The target, a hemerythrin-like domain-containing protein from Pseudomonadota: MGLVWREQLSVGNNVIDSDHRYLIEIINRVEESMAAKDRRALAAALDDLAQYSQVHFDREEKIAAAVGYAQVPNLNESHRQLFEKLGQMRSEFDAVGAEWSLEAAEHFTRFLRNWLIDHVIKEDLLMKPVLQKYSPSFDPR

The starting nanobody: EVQLVESGGGLVQAGGSLRLSCVASGIDISNNALAWYRQPPGNERDWVATIFRTFTNYADSVKGRFTVSRDNAKNTLYLQMNSLEPEDTATYYCWDLKNNIWGQGTLVTVSS

Co-folded model of the target and the binder:
């Protein structure tokens, strides 16, 4: 059973929440691909995760700036660190080789769940008080 | 090389005004988020104002007294500070989101 969106994860902005829902979907694809031992599907899902994370971080930082979130520099630095950790995880996976053990799959799955829930989403919840002053559909495009 | 340079700080009497400038080189500021922060003596750096596209936002402590603006032709960010109070005494820094860089700062001292 994969990650499931819950109301408590909402930051009160539909654009950011939609991104978080899509990141959940990608991470569930990683888990499914690992369970199926499908290395091509797994590599594609990990590529999607990295590419979408960067798009999400960019979009979120622009929203944060537009609404006057005070800690945008800290958010930007945290996003750079989170992206680096994702790359490190990818390198660890690549080093495992053609087949992976149950232990390795559980390690990567736990890493990605913590990366998304405990770091990406929880950090974004710090913006909720400022975001709540705006329409949930606010998008500075 | 991307660089931000603040200027316009100095000593001013309470109730007075100053305009700070932040000149950017190596980057076009026109489609970037830019912000002013200040560090009072012995304290942490506090957010002052942010400008991004048509959006401007201010810390509650400076609303109505400070105005952030930019001149794209001069690649310069401004902070107009009016009705200055001793509590506004700080080193003022500009910050650029795109490159995540800080300027060197300019000191503002407001005397009573």
């Amino acid at each position: 059973m994969g990650l499931v969106w819950r109301e408590q994860l909402s930051v009160g902005n539909n654009v950011i929440d939609s991104d978080h829902r899509y990141l959940i979907e990608i991470i569930n694809r990683v888990e499914e691909s690992m369970a199926a031992k499908d290395r091509r599907a797994l590599a594609a899902a990990l590529d999607d995760l990295a590419q979408y994370s960067q798009v999400h971080f960019d979009r979120e930082e622009k929203i944060a700036a537009a609404v006057g979130y005070a800690q945008v520099p800290n958010l930007n630095e945290s996003h750079r660190q989170l992206f680096e950790k994702l790359g490190q995880m990818r390198s660890e996976f690549d080093a495992v080789g053609a087949e992976w053990s149950l232990e390795a799959a559980e390690h990567f799955t736990r890493f990605l769940r913590n990366w998304l829930i405990d770091h990406v989403i929880k950090e974004d919840l710090l913006m909720k008080p400022v975001l709540q002053k705006y329409s949930p559909s606010f998008d500075p495009r | 090389e991307v660089q931000l340079v603040e200027s316009g700080g100095g000593l001013v009497q309470a109730g007075g005004s100053l305009r700070l400038s932040c000149v950017a080189s190596g980057i076009d500021i026109s489609n970037n988020a830019l912000a002013w922060y200040r560090q009072p003596p012995g304290n942490e750096r506090d957010w002052v104002a942010t400008i991004f596209r048509t959006f401007t936002n201010y810390a509650d402590s400076v609303k109505g007294r400070f105005t952030v603006s930019r001149d794209n032709a001069k690649n310069t960010l401004y902070l107009q500070m009016n009705s200055l109070e001793p509590e506004d005494t700080a080193t003022y820094y500009c910050w650029d989101l795109k490159n995540n860089i800080w300027g060197q700062g300019t000191l503002v001292t407001v005397s009573s």

The site comprised helical target residues between Asp58 and Arg80, an intervening loop carrying Gly68 and Ala70, and a C-terminal loop from Tyr134 to Arg141. The nanobody's CDR2 lay against Ala66 and the C-terminal loop, its CDR3 reached Glu61 and Asn76, and its framework covered Gly68, Ala70 and Pro73.

All swaps are in the binder, which is numbered sequentially rather than by an antibody scheme. Nothing was measured; every structure and binding outcome is a computed prediction.

## Mutant 1: F55Y+L97R

Honestly, F55Y+L97R looked like an improvement in predicted binding. In CDR3, Leu97 had rested against the target's Glu61 and Asn76, whereas Arg97 formed salt bridges with Asp58 and Glu61 and touched Val72, despite the nearby positive Lys62. In CDR2, Tyr55 kept phenylalanine's contacts with the target's Ala66, Phe138 and Pro140. Charge pairing is the likelier explanation, though neither swap was tested alone. This became the parent sequence.

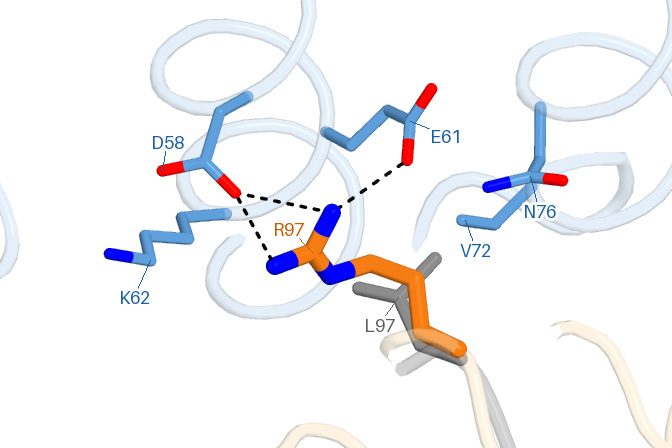
L97R beside target Asp58, Glu61 and Lys62, with the old side chain gray, the new one orange and target residues blue. In every panel, a dashed line is a polar contact in that particular model; the discussion ignores those that don't recur across predictions.

## Mutant 2: F52N+R97F

F52N+R97F seemed to diminish predicted affinity sharply. The binder's Phe52 had lain against the target's Lys62, Ala66 and Pro140. No reliable complex emerged, but asparagine would offer less nonpolar surface there, and Phe97 could not form salt bridges. The parent sequence stayed.

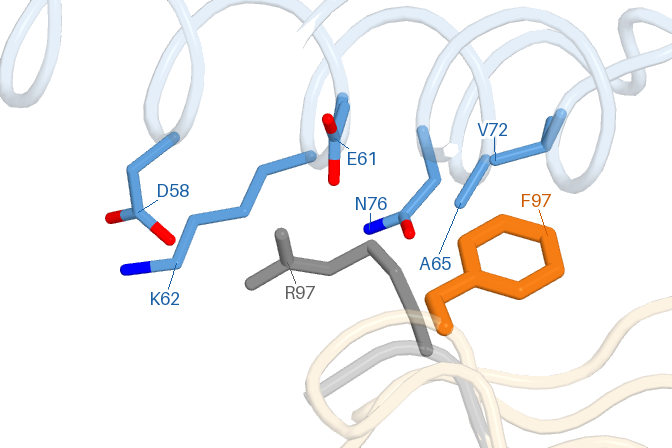
R97F laid onto the parent's pose, near target Asp58 and Glu61.

## Mutant 3: Y55D+N100W

Y55D+N100W probably left the binder holding on far less tightly, according to the prediction, and was dropped. Its placement was uncertain. I suspect Asp55 suited the target's nonpolar Phe138 and Pro140 poorly, while bulky Trp100 may have disrupted the hydrogen bond that CDR3's Asn100 had made to target Asn76.

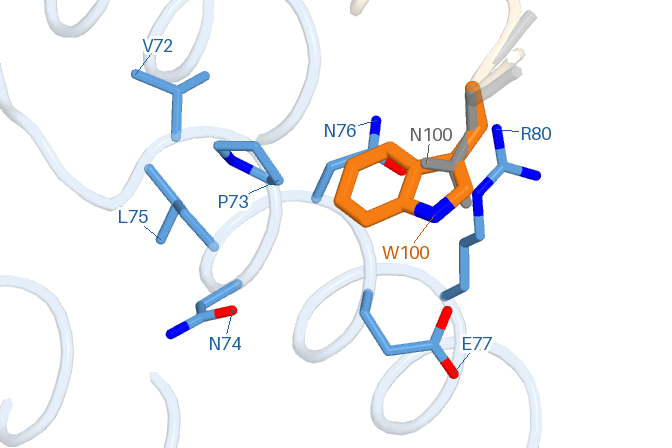
N100W laid onto the parent's pose, near target Asn76 and Arg80.

## Mutant 4: R97K+N100D

For R97K+N100D, the direction of predicted binding was steeply downward. Lysine kept the charge that had paired with target Asp58 and Glu61, and aspartate kept the shape that had fitted against Asn76, yet the binder found no convincing position. The old contacts do not identify the culprit, and neither swap was kept.

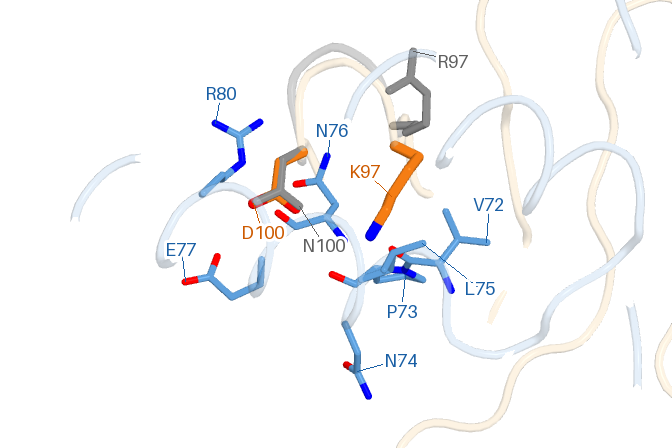
R97K+N100D laid onto the parent's pose, near target Val72, Asn76 and Arg80.

## Mutant 5: R53D+N100D

R53D+N100D looked like a large step backward in the prediction and was discarded. CDR2's Arg53 had donated hydrogen bonds to the backbone of target Pro140 and Arg141, which aspartate cannot do. There was no trustworthy structure to inspect, but a second setback involving Asp100 cast suspicion on that swap too.

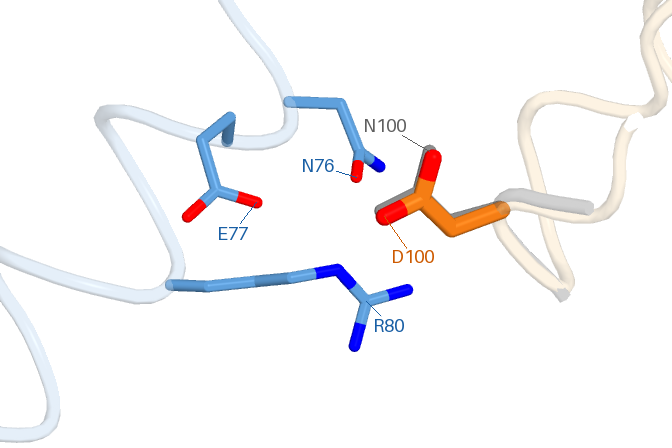
N100D laid onto the parent's pose, near target Asn76, Glu77 and Arg80.

## Mutant 6: F52Y+N100S

F52Y+N100S seemed to enhance computed affinity. Tyr52 preserved the ring's contacts with target Lys62, Ala66 and Pro140. Ser100 still hydrogen-bonded to target Asn76 and now also to Arg80, and the binder's Arg53 no longer sat near the like-charged Lys62. Either the added bond or the eased repulsion could have helped. Both swaps entered the parent sequence.

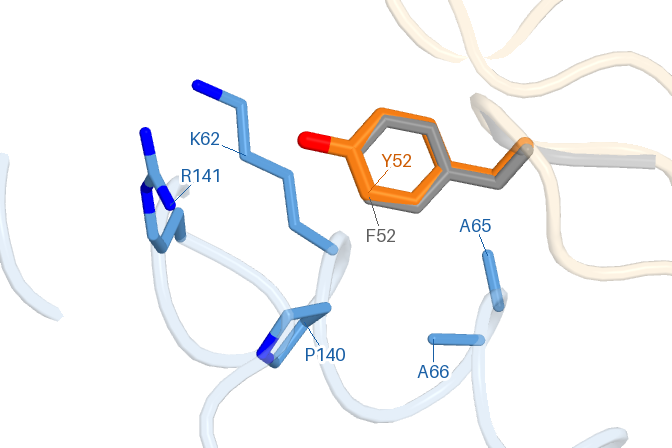
F52Y beside target Lys62, Ala66 and Pro140.

## Mutant 7: N57Q+R97N

N57Q+R97N probably left binding much weaker, as modelled, and was set aside. CDR2's Asn57 had hydrogen-bonded to the backbone of target Ala66. Glutamine retains that amide chemistry, whereas short, neutral Asn97 forfeits the salt bridges, making it my main suspect, although no dependable complex was available to check.

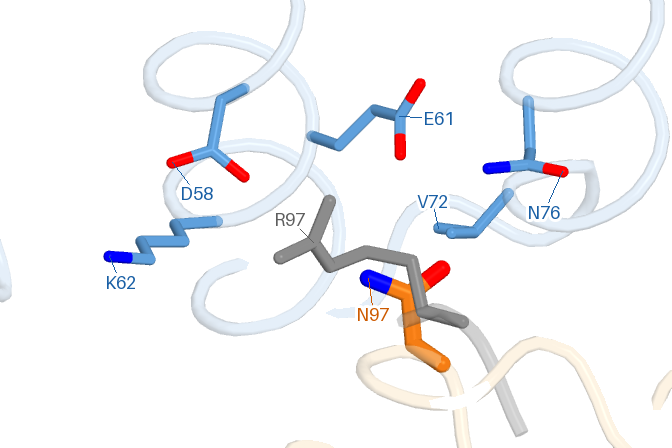
R97N beside target Asp58, Glu61 and Lys62.

## Mutant 8: Y52Q+S100W

With Y52Q+S100W, predicted binding fell a long way, so the parent sequence stood. The swaps removed a ring from beside target Pro140 and put a large one where serine had bonded to Asn76 and Arg80. Lost packing and crowding are both plausible, but the arrangement was unresolved.

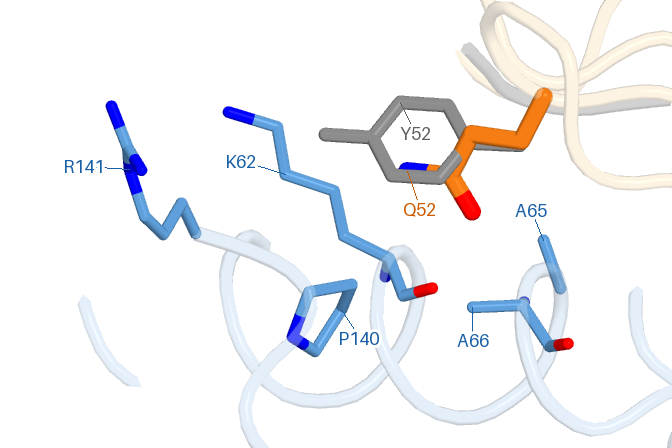
Y52Q laid onto the parent's pose, near target Lys62, Ala66 and Pro140.

## Mutant 9: Y55N+S100F

Frankly, Y55N+S100F looked like a major predicted setback and went no further. The binder could not be placed with confidence. Both swaps may have mismatched their surroundings, with a small amide facing the target's nonpolar Phe138 and Pro140 and a hydrophobic ring facing polar Asn76 and Arg80.

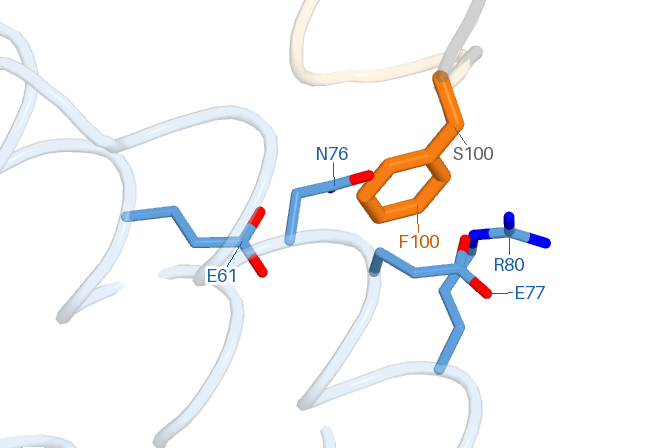
S100F laid onto the parent's pose, near target Asn76 and Arg80.

## Mutant 10: R53T+Y55L

R53T+Y55L appeared to reduce modelled affinity. Arg53 had only grazed target Pro140 and Arg141, and Thr53 made no lasting contact. Leu55 merely brushed the Ala66, Phe138 and Pro140 patch that tyrosine had covered, suggesting that hydrophobicity alone could not replace a flat ring. The parent sequence was retained.

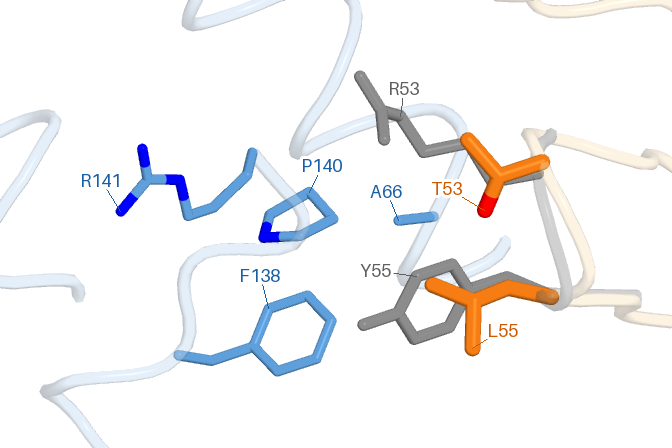
R53T+Y55L beside target Ala66, Phe138, Pro140 and Arg141.

## Mutant 11: R97Q+S100N

R97Q+S100N probably loosened binding, by the computed result, and was not adopted. Gln97 reached target Asp58 and Glu61 with hydrogen bonds in place of salt bridges, and Asn100 lost serine's hydrogen bond to Arg80. The binder's Tyr52 also slipped off Ala66. A new salt bridge from binder Lys98 to Asp58 apparently did not compensate.

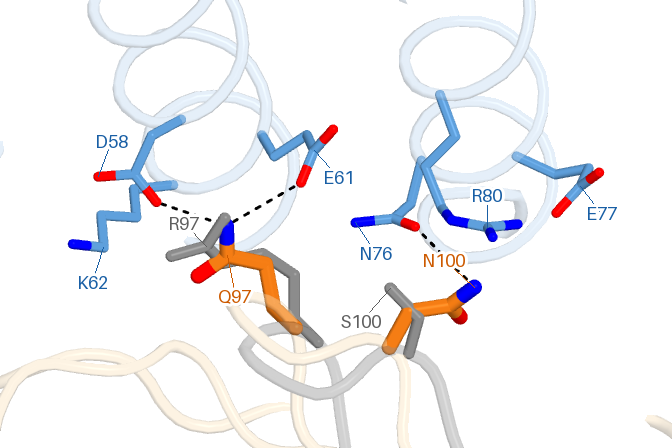
R97Q+S100N beside target Asp58, Glu61, Asn76 and Arg80.

## Mutant 12: Y52V+Y55M

Y52V+Y55M sent expected binding sharply downward. The two binder tyrosines had both leaned on target Ala66 and Pro140. Short valine and flexible methionine presumably could not reproduce that broad surface, though no credible complex showed this. Both tyrosines stayed.

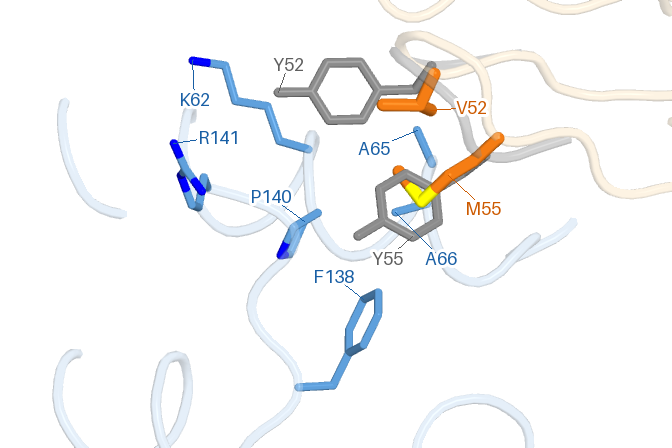
Y52V+Y55M laid onto the parent's pose, near target Ala66, Phe138 and Pro140.

## Mutant 13: Y52Q+S100V

Y52Q+S100V looked like a long step backward in predicted binding and was rejected. Gln52 again removed the ring beside target Lys62 and Pro140, while valine, though fairly small, lacks serine's hydroxyl for Asn76 and Arg80. With the geometry unsettled, either loss could have been responsible.

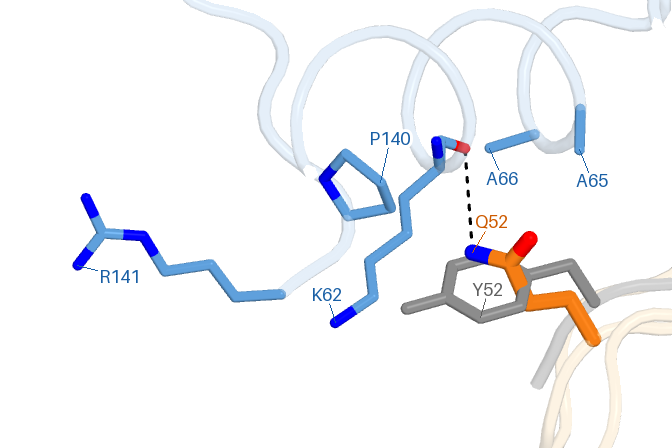
Y52Q beside target Lys62, Ala66 and Pro140.

## Mutant 14: Y55H+R97K

Y55H+R97K seemed to lower predicted affinity. His55 touched the same target residues as tyrosine, and Lys97 kept the salt bridges to Asp58 and Glu61, although the backbone hydrogen bond to Asn76 disappeared. Such similar contacts explain little of the decline. The parent sequence was unchanged.

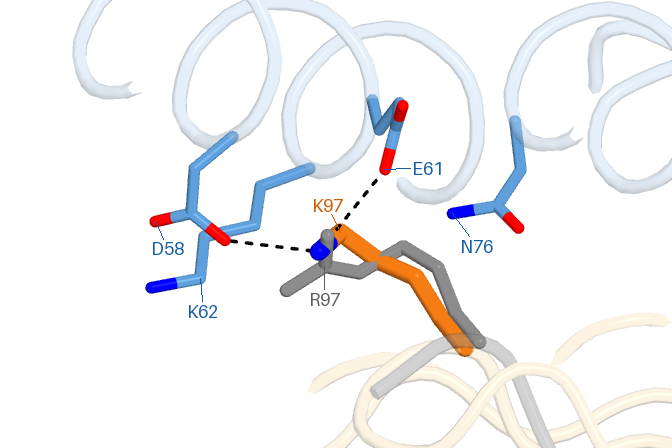
R97K beside target Asp58, Glu61, Lys62 and Asn76.

## Mutant 15: Y55L+N57S

Y55L+N57S probably left the binder with a far weaker grip, as computed, and was abandoned. No clear binding mode emerged. Leu55 had already covered the target's Phe138 patch poorly, and Ser57 may have been too short to reach the backbone of Ala66.

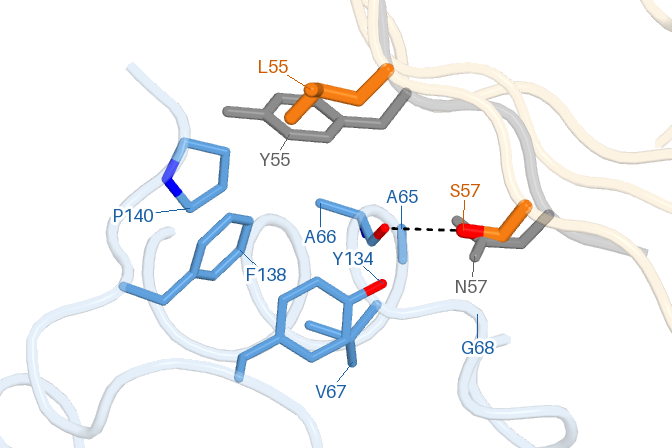
Y55L+N57S beside target Ala66, Gly68, Tyr134 and Phe138.

## Mutant 16: N57Q+K98D

For N57Q+K98D, predicted binding moved upward. Gln57 kept the hydrogen bond to target Ala66's backbone and the contact with Gly68, while adding packing against Ala66 and Val67 and a hydrogen bond to Tyr134. Binder Lys98 had made no stable contact, and Asp98 sat near the like-charged target Asp58. Tyr52 also lost Ala66, and Arg97 its backbone bond to Asn76. Glutamine's longer reach is the readiest explanation, but it was not isolated. Both swaps joined the parent sequence.

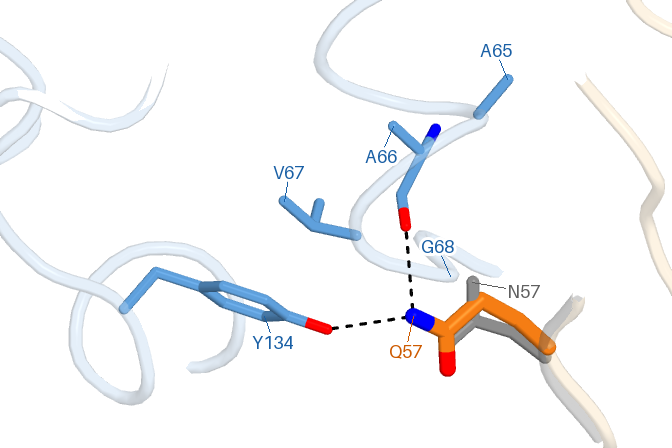
N57Q beside target Ala66, Val67, Gly68 and Tyr134.

## Mutant 17: Q57N+R97F

Honestly, Q57N+R97F looked like a severe predicted loss, and the parent sequence remained. The complex was poorly defined. Reverting Gln57 risked its added contacts, but asparagine had served in earlier parents, so I would mainly suspect the uncharged Phe97 facing target Asp58 and Glu61.

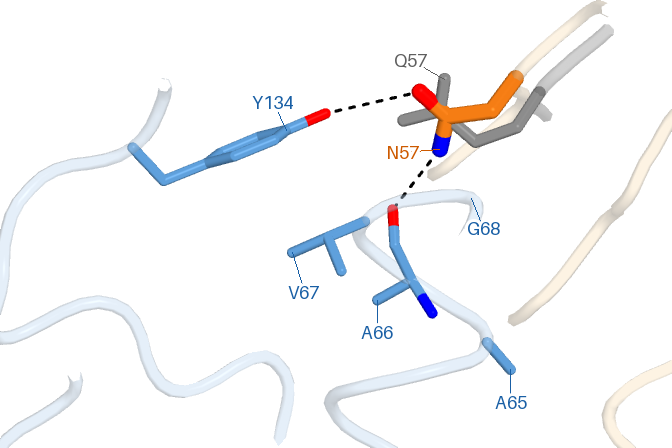
Q57N beside target Ala66, Val67, Gly68 and Tyr134.

## What the target favors

The best design was mutant 16, carrying F52Y+F55Y+N57Q+L97R+K98D+N100S. It was predicted to bind far better than the start, with a confidently modelled interface.

Its sequence: EVQLVESGGGLVQAGGSLRLSCVASGIDISNNALAWYRQPPGNERDWVATIYRTYTQYADSVKGRFTVSRDNAKNTLYLQMNSLEPEDTATYYCWDRDNSIWGQGTLVTVSS

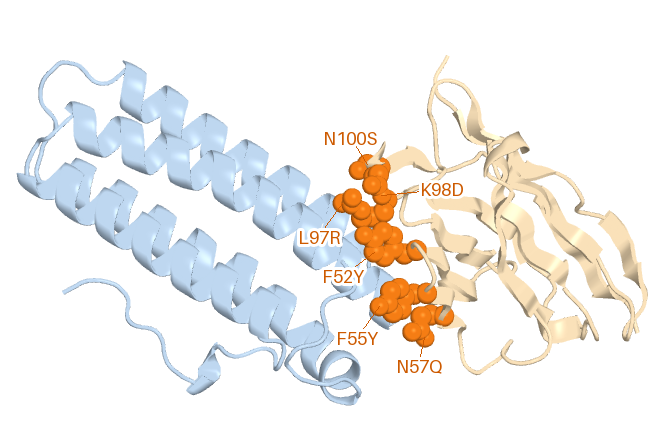
The final complex, with the target pale blue, the binder pale orange and side chains that differ from the start as orange spheres.

Because swaps came in pairs, preferences at single positions are inferences. In CDR2, the predictions favored tyrosines at 52 and 55, covering target Lys62, Ala66, Phe138 and Pro140, and an amide at 57, best as glutamine, reaching Ala66's backbone and Tyr134. In CDR3, they favored arginine at 97 against target Asp58 and Glu61, and a small hydrogen-bonding serine at 100 beside Asn76 and Arg80. The binder's Tyr37, Trp47, Thr50, Trp95 and Trp102 supplied further packing but were never varied. Arg53 stayed against target Arg141, and Asp98 was at least tolerated.

The predictions disfavored designs that gave up the rings at 52 or 55, replaced Arg97 even with lysine, or put a bulky, hydrophobic or acidic side chain at 100.